The target was a HicB-like antitoxin domain-containing protein from Bacillaceae: MPMYKFYAMIDREKLDGTGHYMVSFPDVENCFTYGEDMQEAVSNAHDALRELLIVEEQRGKGIPKASKLPDLVLKQGASYVLIEVNTDVKREAV

The starting binder was an antibody Fv, numbered sequentially along each chain: VH: QVQLQESGPGLVKPSETLSLTCAVSGYSISGLYSLGWIRQPPGKGLEWIGSIFITGSTSYNPSLKSRVTISVDTSKNQFSLKLSSVTAADTAVYYCAGRELDDVDFFNWGQGTLVTVSS VL: QSVLTQPPSVSAAPGQKVTISCSGSSSFIGYQYVSWYQQLPGTAPKRLIYDNSERPSGIPDRFSGSKSGTSATLGITGLQTGDEADYYCGTDFASRLNVFGGGTKLEIK

Backbone model:
Amino acid sequence: MPMYKFYAMIDREKLDGTGHYMVSFPDVENCFTYGEDMQEAVSNAHDALRELLIVEEQRGKGIPKASKLPDLVLKQGASYVLIEVNTDVKREAV
Amino acid sequence: QVQLQESGPGLVKPSETLSLTCAVSGYSISGLYSLGWIRQPPGKGLEWIGSIFITGSTSYNPSLKSRVTISVDTSKNQFSLKLSSVTAADTAVYYCAGRELDDVDFFNWGQGTLVTVSS
Amino acid sequence: QSVLTQPPSVSAAPGQKVTISCSGSSSFIGYQYVSWYQQLPGTAPKRLIYDNSERPSGIPDRFSGSKSGTSATLGITGLQTGDEADYYCGTDFASRLNVFGGGTKLEIK
């Protein structure tokens, strides 16, 4: 049931000659995804963050502290989006 | 002790669907952070195809995304790859792999299976 | 073209040391953990380094990894003829966009 809020940094980068929106988290190491447009990038950022934090909780590792926007070192040209996730996981019965 | 083993047809006709299964032994796949497929065309480098994550979500190589489906069967401790509309360019050795997040490093790559796409 | 750049080949004599570079953008090297793989002829790749610099069990300490900025490096000391292989850098499977370098052939002369 913990709720977490972290800023995603979303930056456009050419991959194979087309632009992609690359997603990283300044406060969450090794949390990375992408989208073909901003809406997909934000949706995938939610999933990536949630998945990583679920595992970090299960392993009992310390969760990083989230920065507030004024405290981030901003990359020119990037967008910053606040991503909110909870780590409540239910596996589907099959 | 953990082992991954690919299985499936070694020959697939153009335009059909390539279908592979990875059997995991010695560990429950429901506990692994990510499970994925990589391929290597003969004489060329490694290419990531896609992964399925512990939550059931998937992510695919953008160049293959429209043709790829990865799924898990936890009752069989297996996961699968389907790659549709294949051409000769899809001829490769296909590897399955998994990522565990604890300190135990039993888990790396399967031994690979060659799939040839030919009429 | 790989988005991670490795030299196509390197060579050295037995007993010497060699480094293999892997460079890319912040998206592929800077913000993600880097892994290194060894592929002996006719075999599946074997993980040498994970999380930038960690060695799996059974990998000797003459293999080392490091990352700085947008560049990662595999170091191999005390080279042996059995080290002749292809070496790949890549992103972690934890990533939702994985890439591999084009590979570097190590020749032992």

In the starting model, the heavy chain lay against a target helix bearing E51 and V55. The light chain covered strand residues including M9, M22 and Y34, along with the loop containing N30 and F32. All structures and changes in binding were computed, and none was confirmed by measurement. Each mutant was compared with the parent sequence, meaning the best design up to that point.

The first mutant combined heavy-chain S30G in CDR-H1 with light-chain D92E in CDR-L3. The serine had made a backbone hydrogen bond to target R91, and the aspartate had grazed target N30. The predicted result: a worse binder. Glycine lost the hydrogen bond, while glutamate remained at the fringe of the interface. The lost bond may have mattered, but the swaps were not tested separately, and neither was kept.

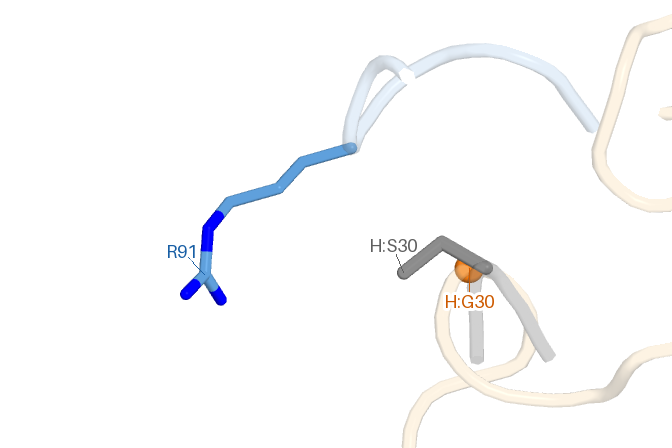
Heavy-chain S30G is shown near target R91, with the old binder laid onto the new pose (old side chain gray, new orange, target blue). Throughout, dashed lines are the polar contacts of just the one model drawn; the discussion ignores those that don't recur across predictions.

Heavy-chain I54Y replaced a CDR-H2 isoleucine that only brushed target V55 and R91. According to the prediction, the swap made the binder better at holding the target. Tyrosine rested against target E51 and V55 and hydrogen-bonded to the E51 backbone, suggesting that its longer reach and hydroxyl suited the helix surface. It entered the parent sequence.

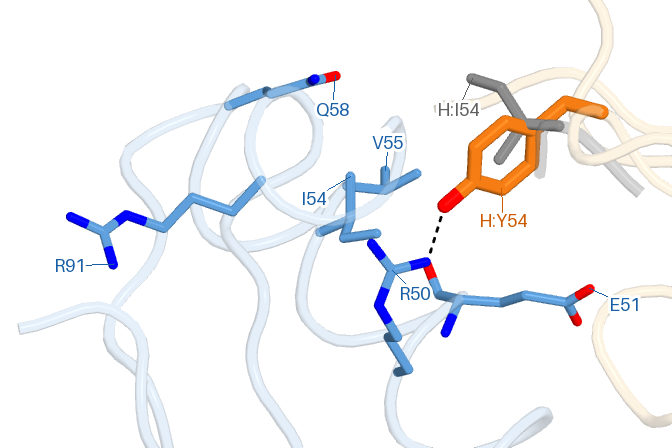
Heavy-chain I54Y is shown with target E51, V55, Q58 and R91.

Heavy-chain Y33E was paired with light-chain Y31S. The CDR-H1 tyrosine had touched target V55, while the CDR-L1 tyrosine covered target M9, S24, F25 and P26. With these swaps, recognition of the target was expected to continue about unaltered. Glutamate formed a salt bridge with target R59, and serine retained only the backbone bond to target N30. The new charge pair may have offset the lost ring contacts. The parent sequence stayed as it was.

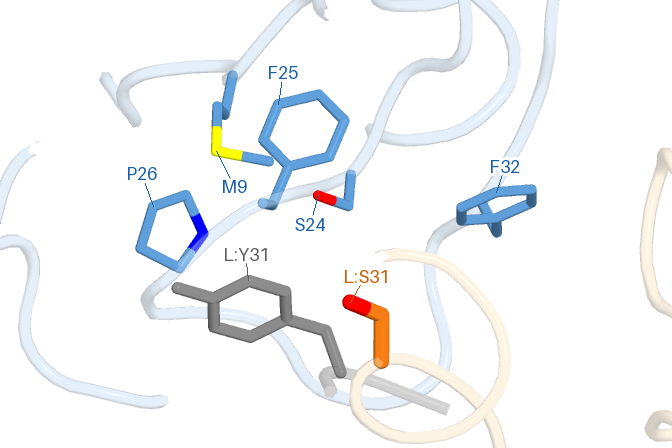
Light-chain Y31S is shown with target M9, S24, F25 and P26.

Light-chain Y31R altered the same tyrosine over target M9, S24, F25 and P26, this time alone. The swap was predicted to weaken binding and was dropped. Arginine hydrogen-bonded to target S24 and touched P26 and F32, but left M9 and F25. Nearby light-chain S25 and S27 also lost hydrogen bonds, so the long, charged side chain may have unsettled the fit of CDR-L1.

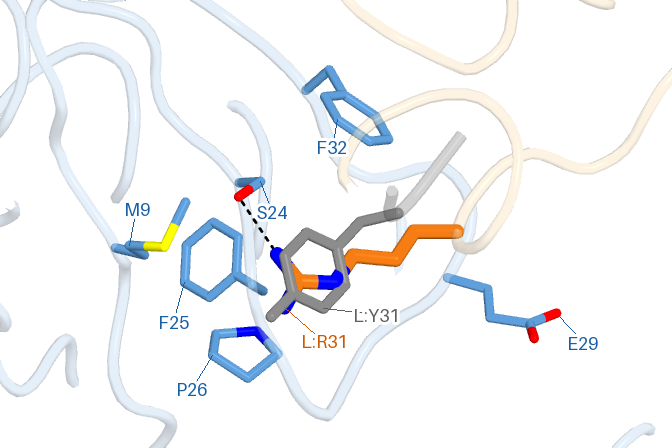
Light-chain Y31R is shown with target M9, S24, P26 and F32.

The next mutant carried heavy-chain I29V and D102R. The CDR-H1 isoleucine had no consistent target contact, whereas the CDR-H3 aspartate formed a salt bridge with target R59. The computed outcome: a better binder. Arginine lay against target V55 and hydrogen-bonded to Q58, while valine stayed off the interface. Heavy-chain L101 gained a backbone bond to target R59 and heavy-chain Y33 reached target L52, although light-chain backbone bonds to target N30 were lost. A closer fit along the helix plausibly outweighed the losses. Both swaps were carried forward, their separate contributions unresolved.

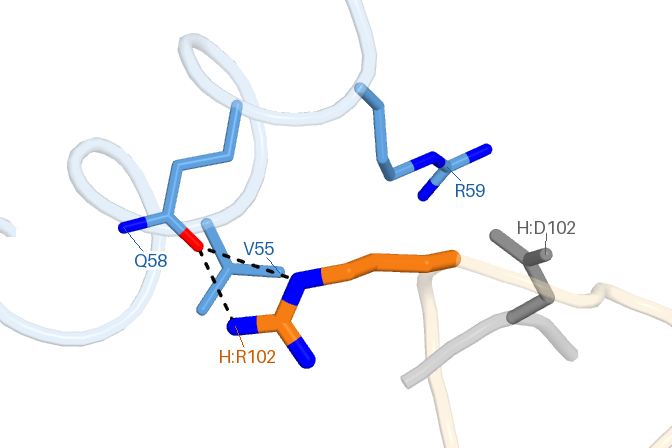
Heavy-chain D102R is shown with target V55, Q58 and R59.

Light-chain S95T and R96W changed adjacent CDR-L3 residues. The serine had bonded to the backbone of target N30. The arginine had touched target T33 and A48, paired with the F32 backbone and formed a salt bridge with E51. In the prediction, these swaps made the binder better at holding the target. Threonine contacted target N30 and F32, and tryptophan kept the backbone pairing while spreading over target T33, D47, A48 and E51. The light-chain backbone bonds to target N30 returned, joined by a hydrogen bond from light-chain D92. Broader packing probably more than compensated for the lost charge pair, and both swaps joined the parent sequence.

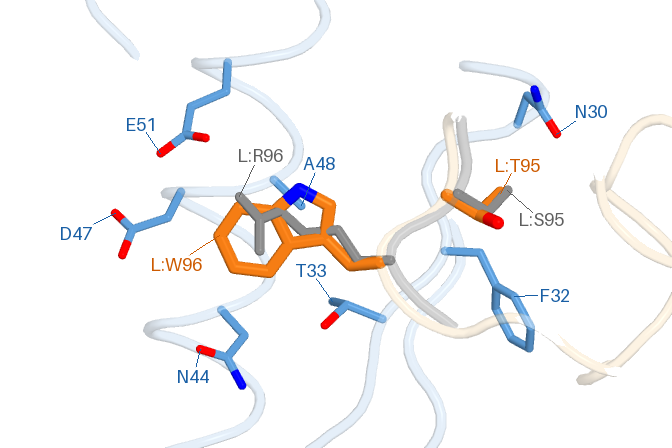
Light-chain S95T and R96W are shown with target N30, F32, T33, D47, A48 and E51.

Heavy-chain Y54S came with light-chain V99A. The tyrosine had engaged target E51 and V55, while the CDR-L3 valine made no lasting target contact. Should both swaps be made, the model indicated, recognition would deteriorate sharply. No reliable bound arrangement emerged, and the mutant was discarded. Serine may have been too short to replace the ring, though the alanine could also have disturbed its own loop.

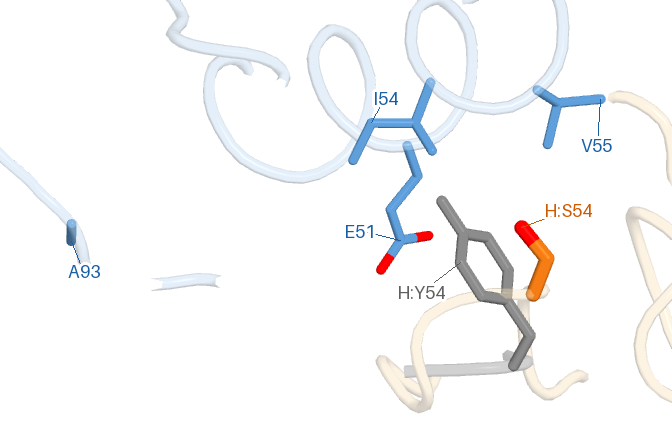
Heavy-chain Y54S is shown with target E51, I54 and V55.

Heavy-chain T55V and light-chain Y31F each removed a hydroxyl. The CDR-H2 threonine had hydrogen-bonded to target E51, and the tyrosine had covered target M9, S24 and P26 while pairing with the N30 backbone. The swaps were predicted to weaken binding greatly and were not kept. The binder shifted: valine touched target E51, I54, V89 and R91 and bonded to E51 through its backbone, while phenylalanine kept only M9 and S24. Heavy-chain Y54 lost its hold on target E51. Either hydroxyl may have helped to set the original orientation.

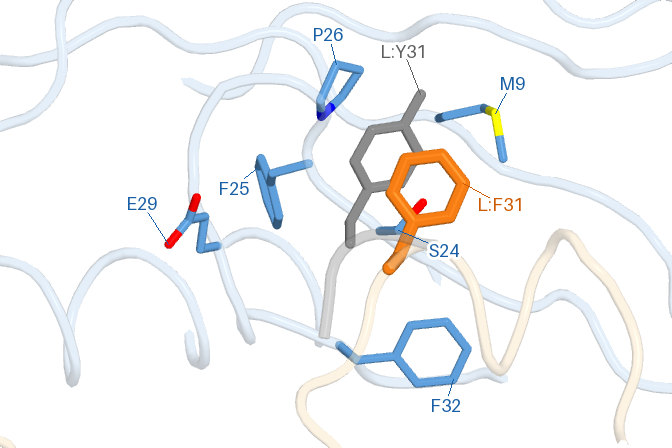
Light-chain Y31F is shown with target M9, S24, F25 and P26.

Heavy-chain Y54T was combined with light-chain L97N. The tyrosine had rested on target E51 and V55, and the CDR-L3 leucine had nestled among target L15, M22, F32, T33 and Y34. The modelled result: a much worse binder, which was set aside. The complex rearranged, with threonine off the target and asparagine touching only target T33 and Y34. A new hydrogen bond to T33 was apparently a poor exchange for the packing lost at both positions.

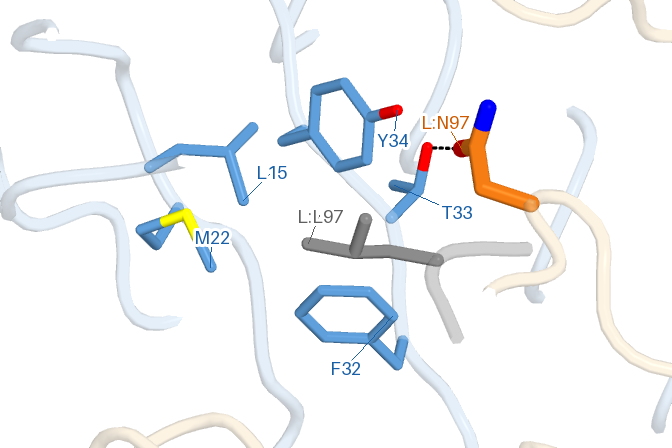
Light-chain L97N is shown with target L15, M22, F32, T33 and Y34.

Light-chain Q32Y and W96Y replaced a CDR-L1 glutamine lying on target F32 and the tryptophan spanning target T33, D47, A48 and E51. According to the calculation, the pair made the binder far worse at holding the target. Light-chain Y32 still touched target F32, but light-chain Y96 kept only T33 and A48 and lost the backbone pairing. Heavy-chain Y54 also came away from target E51 and V55. The smaller ring at position 96 may have supported the interface less well, although its effect was not isolated. Neither swap was retained.

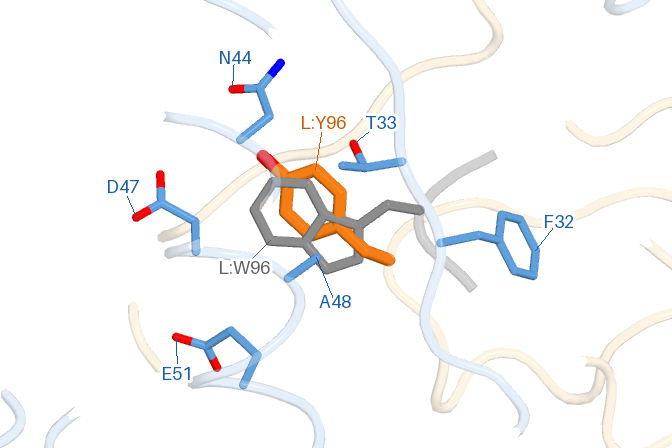
Light-chain W96Y is shown with target F32, T33, D47, A48 and E51.

Light-chain S27G and T95V followed. The CDR-L1 serine had hydrogen-bonded to target D11, E13 and K75, and the threonine had contacted target N30 and F32. With both swaps made, recognition was expected to deteriorate severely. The binder could not be placed with confidence, so the parent sequence stood. Loss of the serine's polar network and added loop flexibility were possible causes, as was the valine.

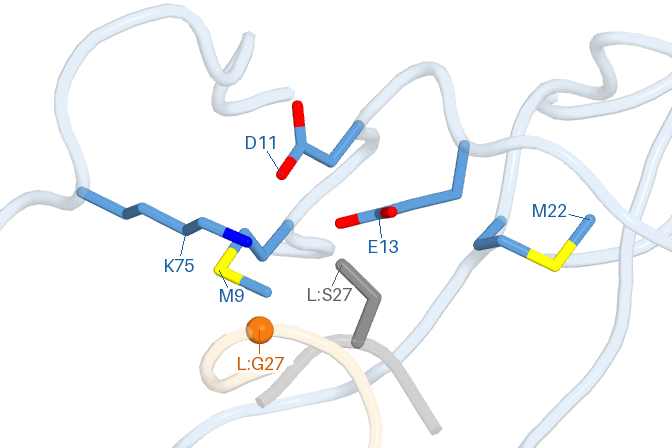
Light-chain S27G, laid onto the parent's pose, is shown with target D11, E13, M22 and K75.

Heavy-chain E100R reversed the charge of a CDR-H3 residue that had no persistent contact with the target. The swap was predicted to weaken binding substantially and was rejected. The bound position became uncertain, and direct contacts did not explain why. The glutamate may have supported the shape or charge balance of its loop.

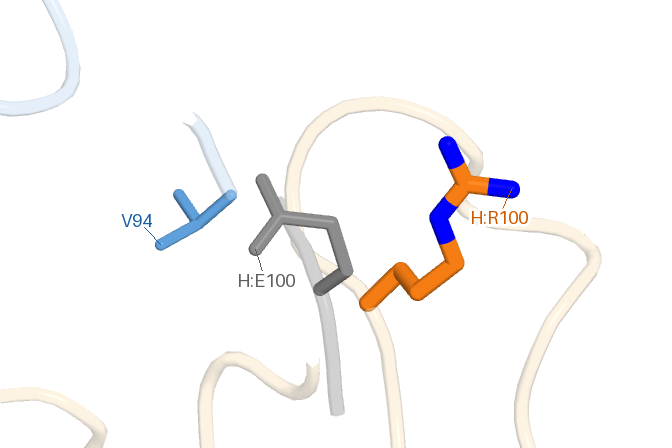
Heavy-chain E100R is shown with target V94.

Light-chain T91F and L97F introduced aromatic rings into CDR-L3. The threonine had only skimmed target F32, while the leucine occupied the patch around target L15, M22, F32 and Y34. The prediction: a far worse binder. No dependable complex was obtained, perhaps because the added bulk crowded a closely fitted loop. The parent sequence was unchanged.

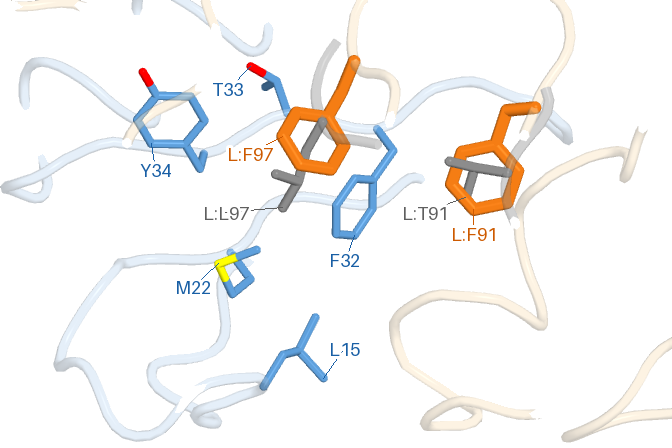
Light-chain T91F and L97F are shown with target L15, M22, F32 and Y34.

Light-chain D92G and L97I removed the aspartate bonded to target N30 and changed the branching of the leucine on that same nonpolar patch. According to the model, they left the binder much worse at holding the target, and neither was adopted. The new contacts could not be assigned reliably. Glycine may have loosened CDR-L3, or isoleucine may have fitted poorly despite its similar chemistry.

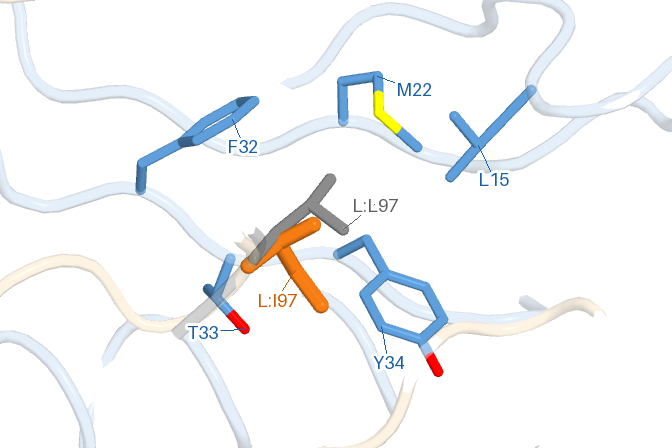
Light-chain L97I, laid onto the parent's pose, is shown with target L15, M22, F32 and Y34.

Heavy-chain L101E replaced a CDR-H3 leucine that leaned on target V55 and made a backbone bond to R59. Should this swap be made, the calculation indicated, recognition would deteriorate markedly. Glutamate formed a salt bridge with target R59 but gave up V55, and neighbouring heavy-chain R102 lost its contacts with target Q58 and R59. Nonpolar packing here seemed more valuable than a charge pair, and the leucine stayed.

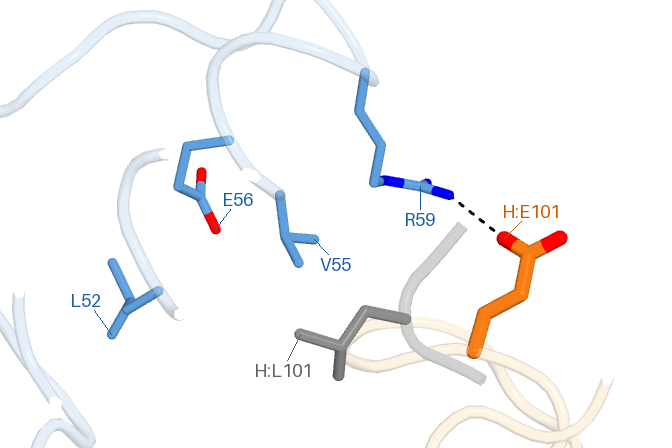
Heavy-chain L101E is shown with target L52, V55, E56 and R59.

Heavy-chain G31P and Y33F both lay in CDR-H1, where the glycine made no regular target contact and the tyrosine touched target L52 and V55. The pair was predicted to weaken binding greatly and was not kept. With no trustworthy placement of the binder, the cause remained open. Proline may have distorted the loop, particularly as the tyrosine had been replaceable in an earlier double mutant, but the missing hydroxyl could not be excluded.

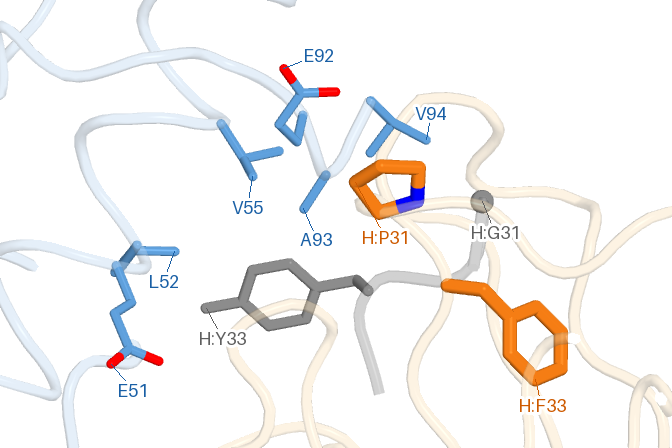
Heavy-chain G31P and Y33F, laid onto the parent's pose, are shown with target E51, L52 and V55.

The best design carried heavy-chain I29V, I54Y and D102R with light-chain S95T and R96W, and was predicted to be a far better binder than the starting antibody: VH: QVQLQESGPGLVKPSETLSLTCAVSGYSVSGLYSLGWIRQPPGKGLEWIGSIFYTGSTSYNPSLKSRVTISVDTSKNQFSLKLSSVTAADTAVYYCAGRELRDVDFFNWGQGTLVTVSS VL: QSVLTQPPSVSAAPGQKVTISCSGSSSFIGYQYVSWYQQLPGTAPKRLIYDNSERPSGIPDRFSGSKSGTSATLGITGLQTGDEADYYCGTDFATWLNVFGGGTKLEIK

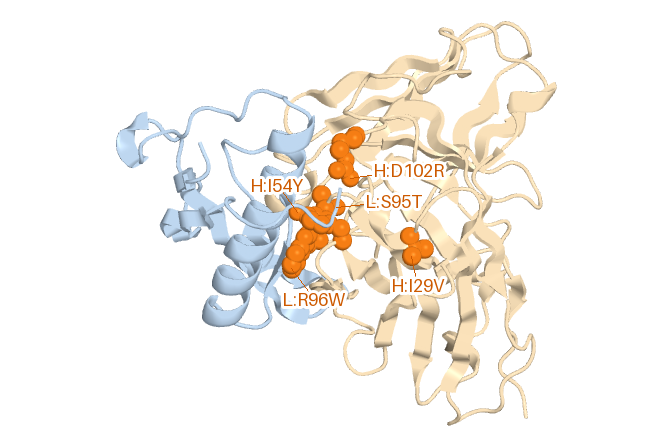
The whole final complex is shown with the target in pale blue, the binder in pale orange and the side chains that differ from the start as orange spheres.

Overall, the predictions favored broad packing supported by hydrogen bonds. Along the target helix from E51 to R59, this meant a large ring with a hydroxyl at heavy-chain 54 and a nonpolar side chain at heavy-chain 101, each supported by a single swap. Paired swaps also pointed to a small hydroxyl-bearing residue at heavy-chain 55 and the long reach of arginine at heavy-chain 102. Across the target's strands and loop, the preferred design used light-chain T95 against N30 and F32, light-chain W96 to span strand and helix, and light-chain L97 on the nonpolar patch. It also kept the hydrogen bonds of light-chain S27 and D92. These light-chain preferences all rested on paired swaps, whereas tyrosine was directly favored over arginine at light-chain 31.

The predictions argued against giving up packing to gain a salt bridge with target E51 or R59. They also disfavored every mutant that shrank heavy-chain Y54, replaced light-chain L97 or introduced glycine or proline into a binding loop, although each included a second swap. Reversing the charge of heavy-chain E100 was strongly disfavored on its own, even though that residue lay outside the stable contacts.